Editing a nanobody against a YdhG-like domain-containing protein

Target, a YdhG-like domain-containing protein: MTVVDDYISEFPEQTQSIMQQMRTIIHQEAPGVKEKISYGMPTFFTNGNLVHFAGYKKHIGFYPAPSAISQFEDQLKEYKYAKGSVQFPLNQPIPYDLIRKMVQFRVKESDL

Starting nanobody, numbered sequentially along the chain: EVQLVESGGGLVQAGGSLRLSCVASGITIENGYLAWYRQPPGNERDWVATILRSKTFYADSVKGRFTVSRDNAKNTLYLQMNSLEPEDTATYYCWDGDRDIWGQGTLVTVSS

Folding the sequences together gives this model.
């Protein structure tokens, strides 16, 4: 049991399933990435932080850093987003392919 | 209407202790997603501790010295701060993550 397992376990079953899939995608795209809790949420890091995600009542928050938000902004316009974050509503399909592309971008940017 | 009100801040000598309170009104905090943040003078707001339903999480800088807890009967979130250091000087804020609501803060000053 990891601290990220403990975090995820406190959410409803649907939210847990989504977070585990996002976690799987992050590990697939960033081999050797490590996990911790930072800023009160699951954090995936190498030498520095790569991405974060968090569960909320009606959405998932995804935090791929400002550079990824800027790079993918055209594909994020249907979502609520800010400088370093985007929200994916739980009552809509989660865009796993988009999440994967943003993780891939962050990996390349971070010289992994 | 919904409010979070922090109290218990003050001046304390290094090595001392304080207990902060965050009283919620207009909502119940039972099984809630609640956190403490702090803003040192002239700096960004930093995460301190989270109580997520039944689990607690702490920033590395406070782990072992601070304890977050909840009293459902009083609808109050607590932060017990022990072994205080001058670097703990900040305005401390209570946050409800389910509703994205902040309190107005309580100032803690730790003298050397």
């Amino acid at each position: 049991m990891t601290v990220v397992d403990d975090y995820i376990s406190e959410f409803p079953e649907q939210t847990q399933s989504i977070m585990q899939q996002m976690r799987t995608i992050i590990h697939q795209e960033a081999p050797g990435v490590k996990e911790k809790i930072s800023y009160g949420m699951p954090t995936f890091f190498t030498n520095g932080n790569l991405v974060h995600f968090a569960g909320y009542k009606k959405h998932i928050g995804f935090y791929p850093a400002p550079s990824a938000i800027s790079q993918f902004e055209d594909q994020l316009k249907e979502y609520k987003y800010a400088k370093g974050s985007v929200q994916f509503p739980l009552n809509q399909p989660i865009p796993y392919d988009l999440i994967r592309k943003m993780v891939q971008f962050r990996v390349k940017e971070s010289d992994l | 209407e919904v409010q979070l009100v922090e109290s218990g801040g003050g001046l304390v000598q290094a090595g001392g202790s304080l207990r902060l309170s965050c009283v919620a009104s207009g909502i119940t905090i039972e099984n809630g997603y609640l956190a403490w943040y702090r803003q040192p003078p002239g700096n960004e707001r930093d995460w301190v501790a989270t109580i997520l339903r039944s689990k607690t999480f702490y920033a590395d800088s406070v782990k072992g010295r601070f304890t977050v807890s909840r009293d459902n009967a009083k609808n109050t979130l607590y932060l017990q701060m022990n072994s205080l250091e001058p670097e703990d000087t900040a305005t401390y804020y209570c946050w409800d993550g389910d509703r994205d609501i902040w309190g107005q803060g309580t100032l803690v000053t730790v003298s050397s």

Nothing here is measured in a lab: every structure and outcome is a computer prediction.

1. What does Tyr33→His do in the binder's CDR1? Predicted affinity is far higher, and this variant becomes the baseline. Tyr33 rests against target Tyr56, whereas histidine only grazes target Gly55. Elsewhere, binder Phe57 reaches target Val3 and binder Asp98 meets target Lys57, although binder Arg99 also nears that like charge. The smaller ring may let the surfaces settle together.

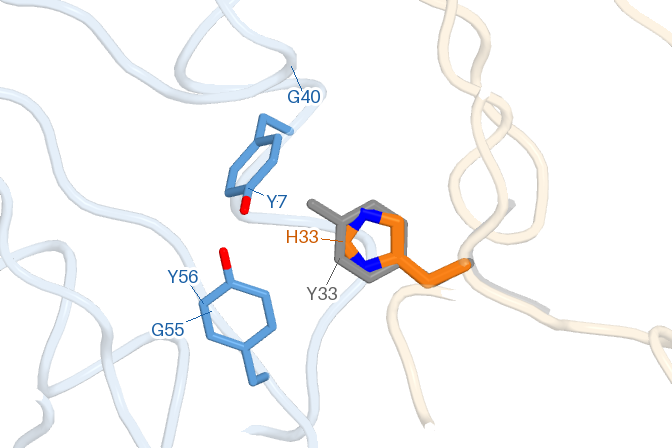
Tyr33→His near target Gly55 and Tyr56, with the old side chain gray, the new one orange and target residues blue. The close-ups each come from a single predicted structure, whose polar contacts are dashed; the text counts only contacts that most of the models share.

2. How do Arg53→Asn and Ser54→Gly fare together in CDR2? Computed binding goes down. Asparagine keeps arginine's contact with target Glu10 and adds hydrogen bonds, but glycine loses both of serine's bonds to that glutamate. The loss may outweigh the gain, though neither edit is isolated.

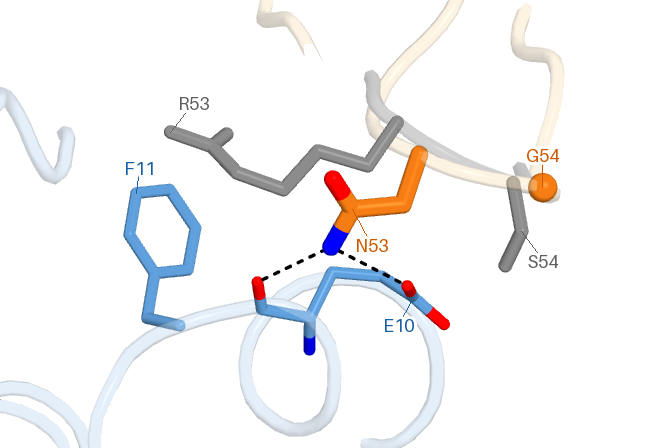
Arg53→Asn and Ser54→Gly beside target Glu10 and Phe11.

3. What about Arg53→Trp? This is a much poorer predicted binder. Arginine lies against target Glu10, which tryptophan hardly reaches. The pose shifts, binder Trp47 leaves target Ile37 and Ser38, and binder Lys55 loses its salt bridge to Glu10. A bulky, neutral ring probably suits this acidic spot less than a flexible cation.

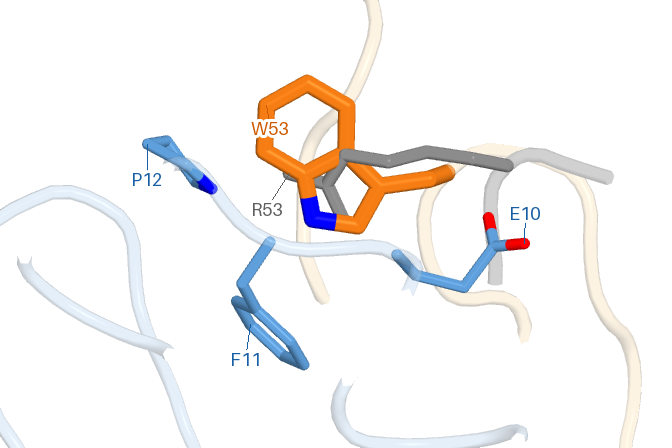
Arg53→Trp with target Glu10, Phe11 and Pro12.

4. What happens with Glu30→Ser and His33→Gln in CDR1? The variant is expected to be a stronger binder, and both edits enter the baseline. Position 30 has no lasting target contact before or after. Glutamine turns histidine's faint touch on target Gly55 into a hydrogen bond to its backbone, and leans on target Tyr56. Binder Arg53 gains a salt bridge and a backbone hydrogen bond to target Glu10, while binder Lys55 moves its salt bridge to target Asp6. The flexible amide is a plausible cause, but Ser30 may contribute.

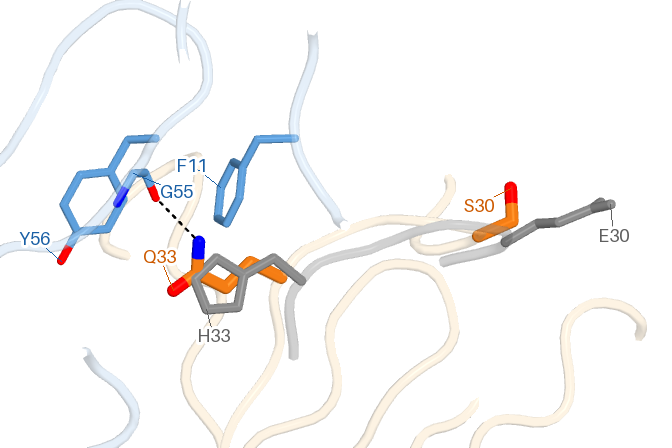
His33→Gln and Glu30→Ser with target Phe11, Gly55 and Tyr56.

5. Where do Gln33→Tyr and Arg53→Gly lead? Predicted affinity is far lower. The edits remove the amide that bonds to target Gly55 and the charge that pairs with target Glu10. Either could matter, but the binder cannot be placed reliably, so its new contacts are unknown.

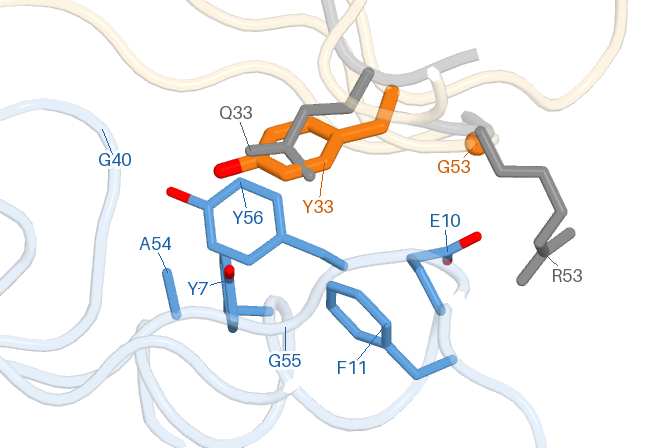
Gln33→Tyr and Arg53→Gly with target Glu10, Phe11, Gly55 and Tyr56.

6. How does Gln33→Phe compare with the baseline? It is predicted to impair binding. Phenylalanine still meets target Tyr56, but its ring cannot hydrogen-bond to target Gly55. Binder Lys55 regains a salt bridge to target Glu10, yet binder Arg53 loses its own, and both lose backbone bonds there. Position 33 seems to influence how CDR2 sits.

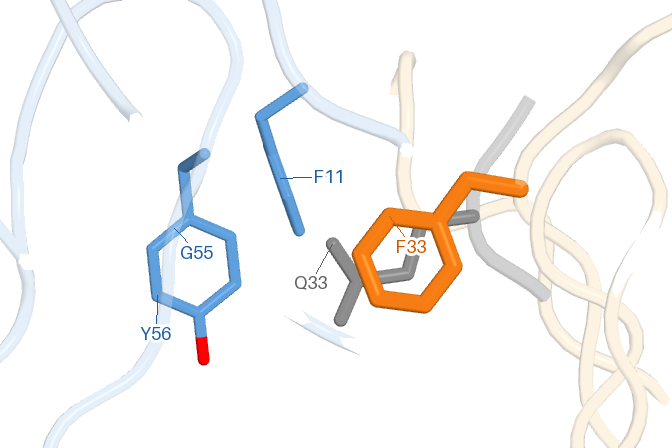
Gln33→Phe near target Phe11, Gly55 and Tyr56.

7. What follows from Leu52→Tyr in CDR2 with Asp98→Asn in CDR3? Computed binding drops sharply. In the baseline, Leu52 nestles among target Tyr7, Glu10 and Phe11, and Asp98 lies against target Lys57. The variant has no dependable pose, so crowding at 52 and lost charge at 98 are both only possibilities.

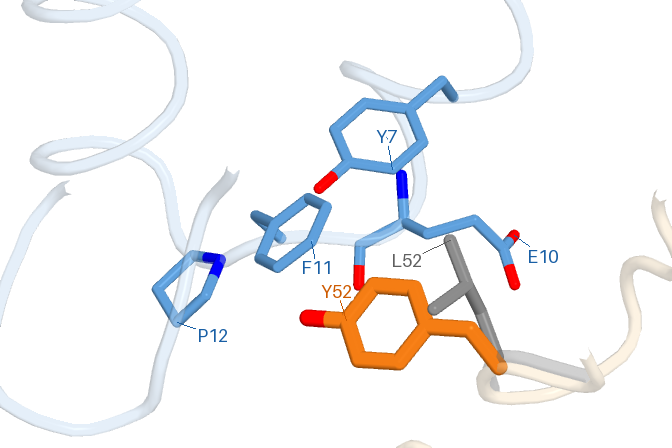
Leu52→Tyr laid onto the baseline's pose, with target Tyr7, Glu10 and Phe11.

8. And Phe57→Thr in CDR2 with Trp95→Phe in CDR3? This is expected to be a far weaker binder. Phe57 covers target Val3, Asp6, Tyr7 and Ile37, whereas threonine merely brushes target Ile37 and Gly40. Position 95 loses its light touch on target Tyr56. Despite new contacts elsewhere, binder Arg53 and Ser54 lose backbone bonds to target Glu10. Reduced nonpolar coverage may be responsible, but the two effects cannot be separated.

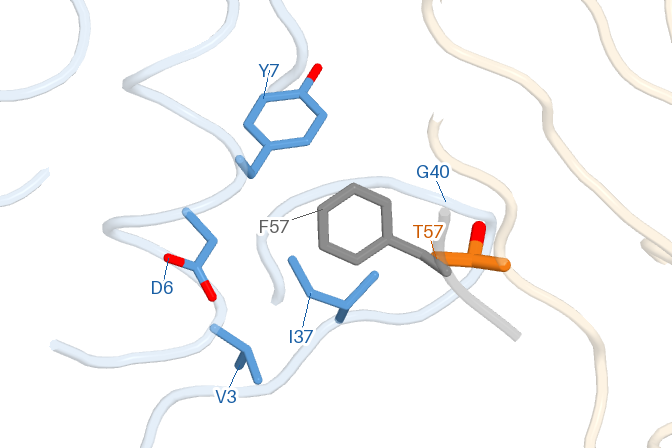
Phe57→Thr with target Val3, Asp6, Tyr7, Ile37 and Gly40.

9. What does Gly32→Ala do in CDR1? Predicted affinity is about the same, and the baseline keeps glycine. Neither residue steadily touches the target, so the extra methyl group presumably has little to act on.

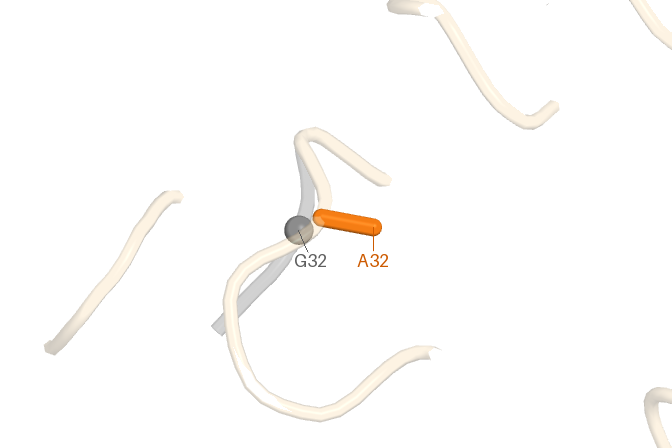
Gly32→Ala, with no target residue close enough to draw.

10. How does Leu52→Tyr fare alone? It gives a much poorer predicted binder. Again no trustworthy pose emerges, so this edit does the damage even without Asp98→Asn. The space that leucine fills among target Tyr7, Glu10 and Phe11 may not accommodate a longer, rigid ring with a polar tip.

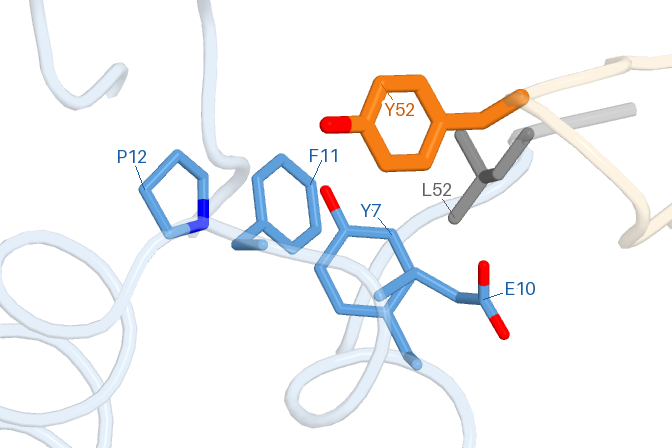
Leu52→Tyr among target Tyr7, Glu10, Phe11 and Pro12.

11. What comes of the binder edit Phe57→Leu? Computed binding goes down. Leucine keeps target Ile37 and reaches target Gly40, but lets go of Val3, Asp6 and Tyr7 on the target's helix. The salt bridges from binder Arg53 and Lys55 also vanish. Being nonpolar is apparently not enough: the broad ring seems to span helix and strand.

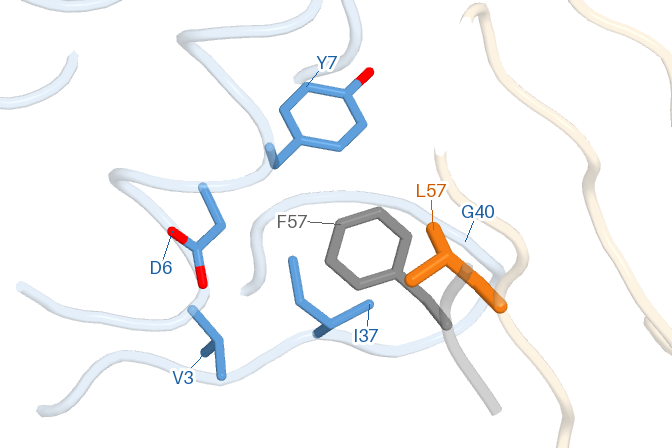
Phe57→Leu with target Val3, Asp6, Tyr7, Ile37 and Gly40.

12. What about Gln33→Tyr by itself? It is predicted to impair binding severely, even with Arg53 retained. Tyrosine keeps contact with target Tyr56 but loses the bond to target Gly55. As with phenylalanine, binder Arg53 and Lys55 lose their backbone bonds to target Glu10, and a new salt bridge from Lys55 apparently cannot compensate.

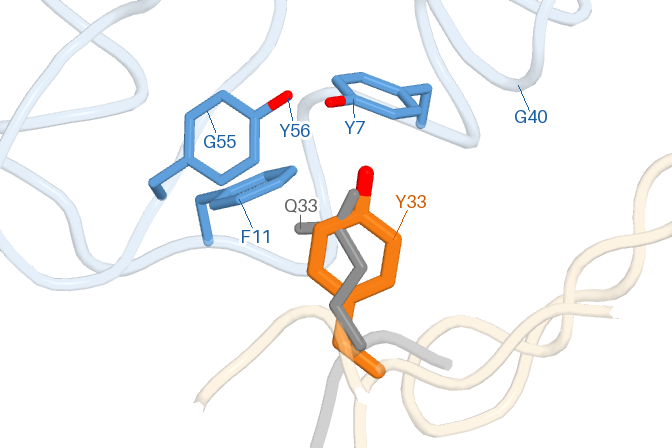
Gln33→Tyr near target Phe11, Gly55 and Tyr56.

13. What is the effect of Arg53→Lys with Ser54→Asp? Predicted affinity is much lower. Both original residues bond to target Glu10, and the variant finds no convincing placement. Lysine preserves the positive charge, while aspartate would put a negative one beside the glutamate. Repulsion is a reasonable guess, though lysine may also be a poor substitute for arginine.

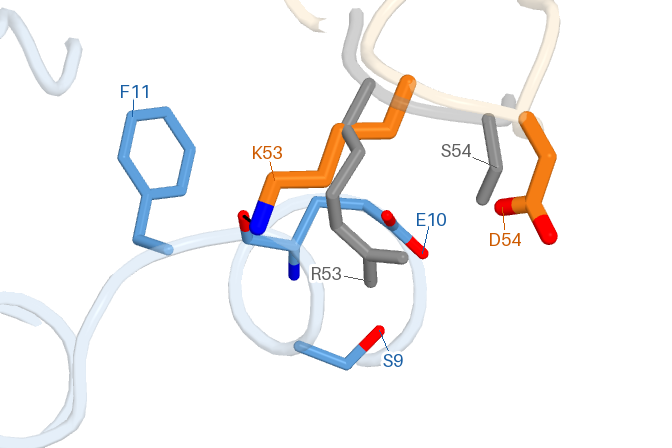
Arg53→Lys and Ser54→Asp beside target Ser9, Glu10 and Phe11.

14. How does Gly97→Ile play out in CDR3? It is predicted to improve binding and joins the baseline. Glycine scarcely reaches target Tyr56, whereas isoleucine presses against it, and binder Gln33 now meets target Phe11. A branched hydrocarbon probably covers aromatic surface that glycine leaves open.

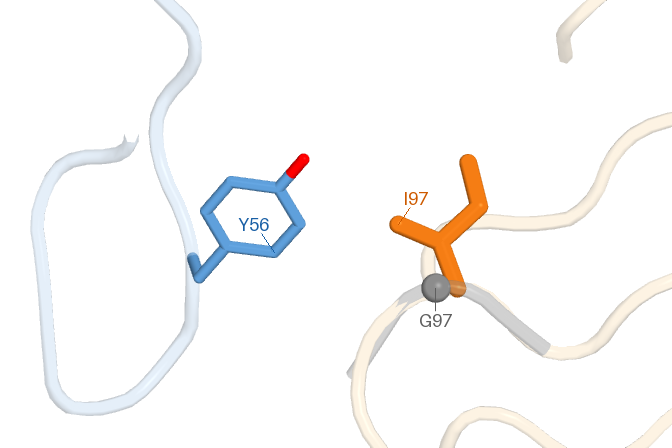
Gly97→Ile beside target Tyr56.

15. What happens with Phe57→Tyr in the binder? The variant is a poorer predicted binder. The ring stays on target Tyr7 and Ile37 and adds a hydrogen bond to the Tyr7 backbone. However, it leaves target Asp6, which also loses its salt bridge with binder Lys55. Accommodating the hydroxyl seems to cost more than the new bond returns.

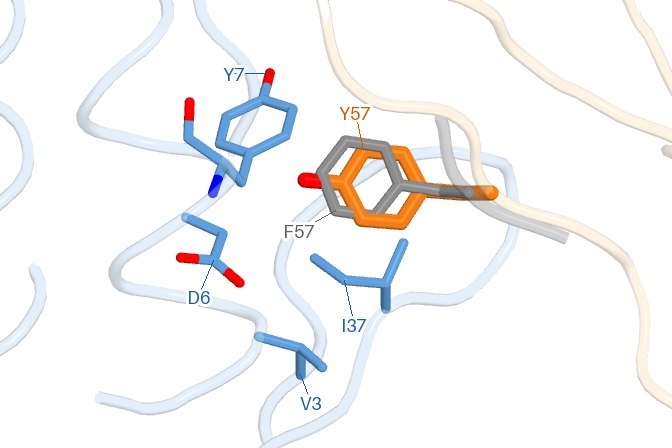
Phe57→Tyr with target Val3, Asp6, Tyr7 and Ile37.

16. Where do Leu52→Val and Lys55→Glu take the design? Computed binding falls steeply, and no reliable pose remains. Valine shortens the side chain that meets target Tyr7 and Phe11, while glutamate reverses a charge beside target Asp6 and Glu10. Lost packing, repulsion or both could be responsible.

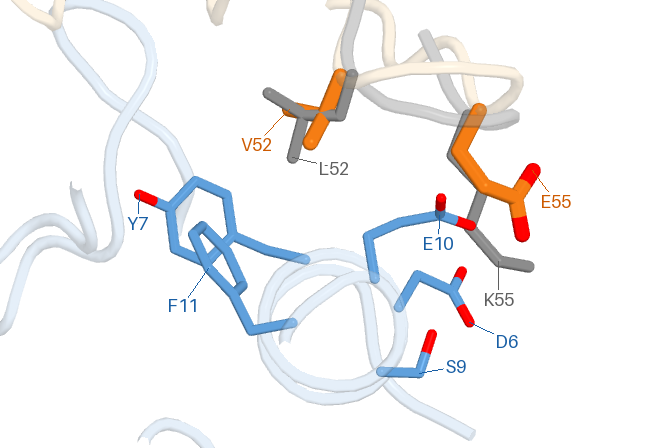
Leu52→Val and Lys55→Glu with target Asp6, Tyr7, Glu10 and Phe11.

17. What does Gln33→Tyr do now that Ile97 is present? The variant is expected to be a weaker binder. Both residues touch target Phe11, but tyrosine bonds to the backbone of target Glu10 instead of Gly55. This suggests that the location of the bond, or the bulk that comes with it, matters.

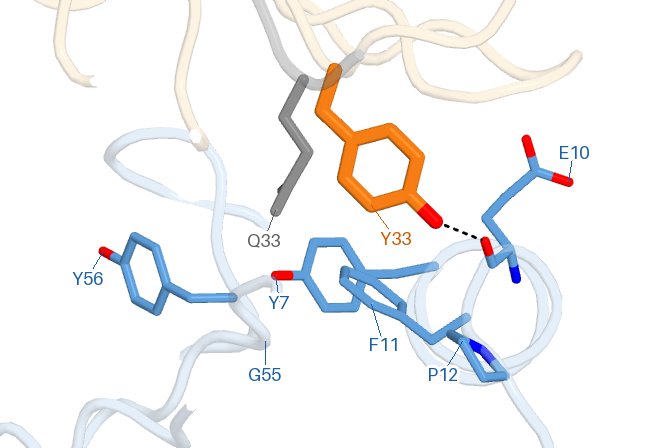
Gln33→Tyr with target Glu10, Phe11, Gly55 and Tyr56.

The best design overall is variant 14, a far better predicted binder than the start, with a confidently modelled interface. It carries Glu30→Ser, Tyr33→Gln and Gly97→Ile: EVQLVESGGGLVQAGGSLRLSCVASGITISNGQLAWYRQPPGNERDWVATILRSKTFYADSVKGRFTVSRDNAKNTLYLQMNSLEPEDTATYYCWDIDRDIWGQGTLVTVSS

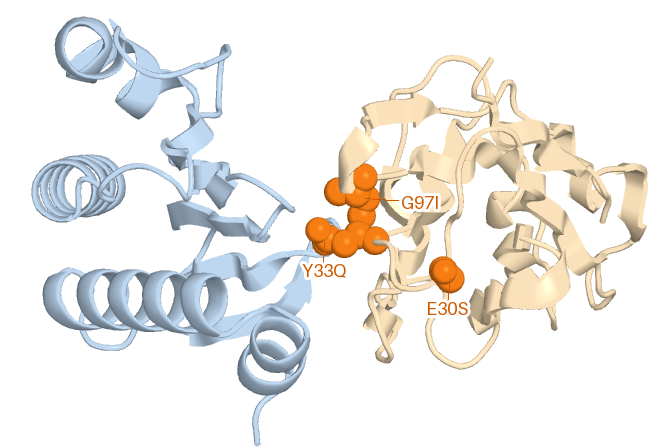
The final complex, with the target pale blue, the binder pale orange and side chains that differ from the start as orange spheres.

So what does this target want from a binder? Along its helix, the predictions favor a CDR2 that complements the acidic residues: binder Arg53 pairs with target Glu10, binder Ser54 hydrogen-bonds to the same glutamate, and binder Lys55 pairs with target Asp6. Closely fitted nonpolar side chains flank them, with binder Leu52 against target Tyr7 and Phe11, and binder Phe57 bridging the helix and target Ile37. Framework Trp47, never edited, covers target Ile37 through Gly40.

Around target Gly55, Tyr56 and Lys57, the predictions favor glutamine at binder position 33 to bond with the Gly55 backbone and isoleucine at 97 to cover Tyr56, while binder Asp98 contacts Lys57. They disfavor tyrosine or phenylalanine at binder position 33, tyrosine at 52, tryptophan at 53, and a smaller or hydroxylated side chain at 57. Acidic residues at binder positions 54 and 55 also look unfavorable, though that evidence comes only from paired edits.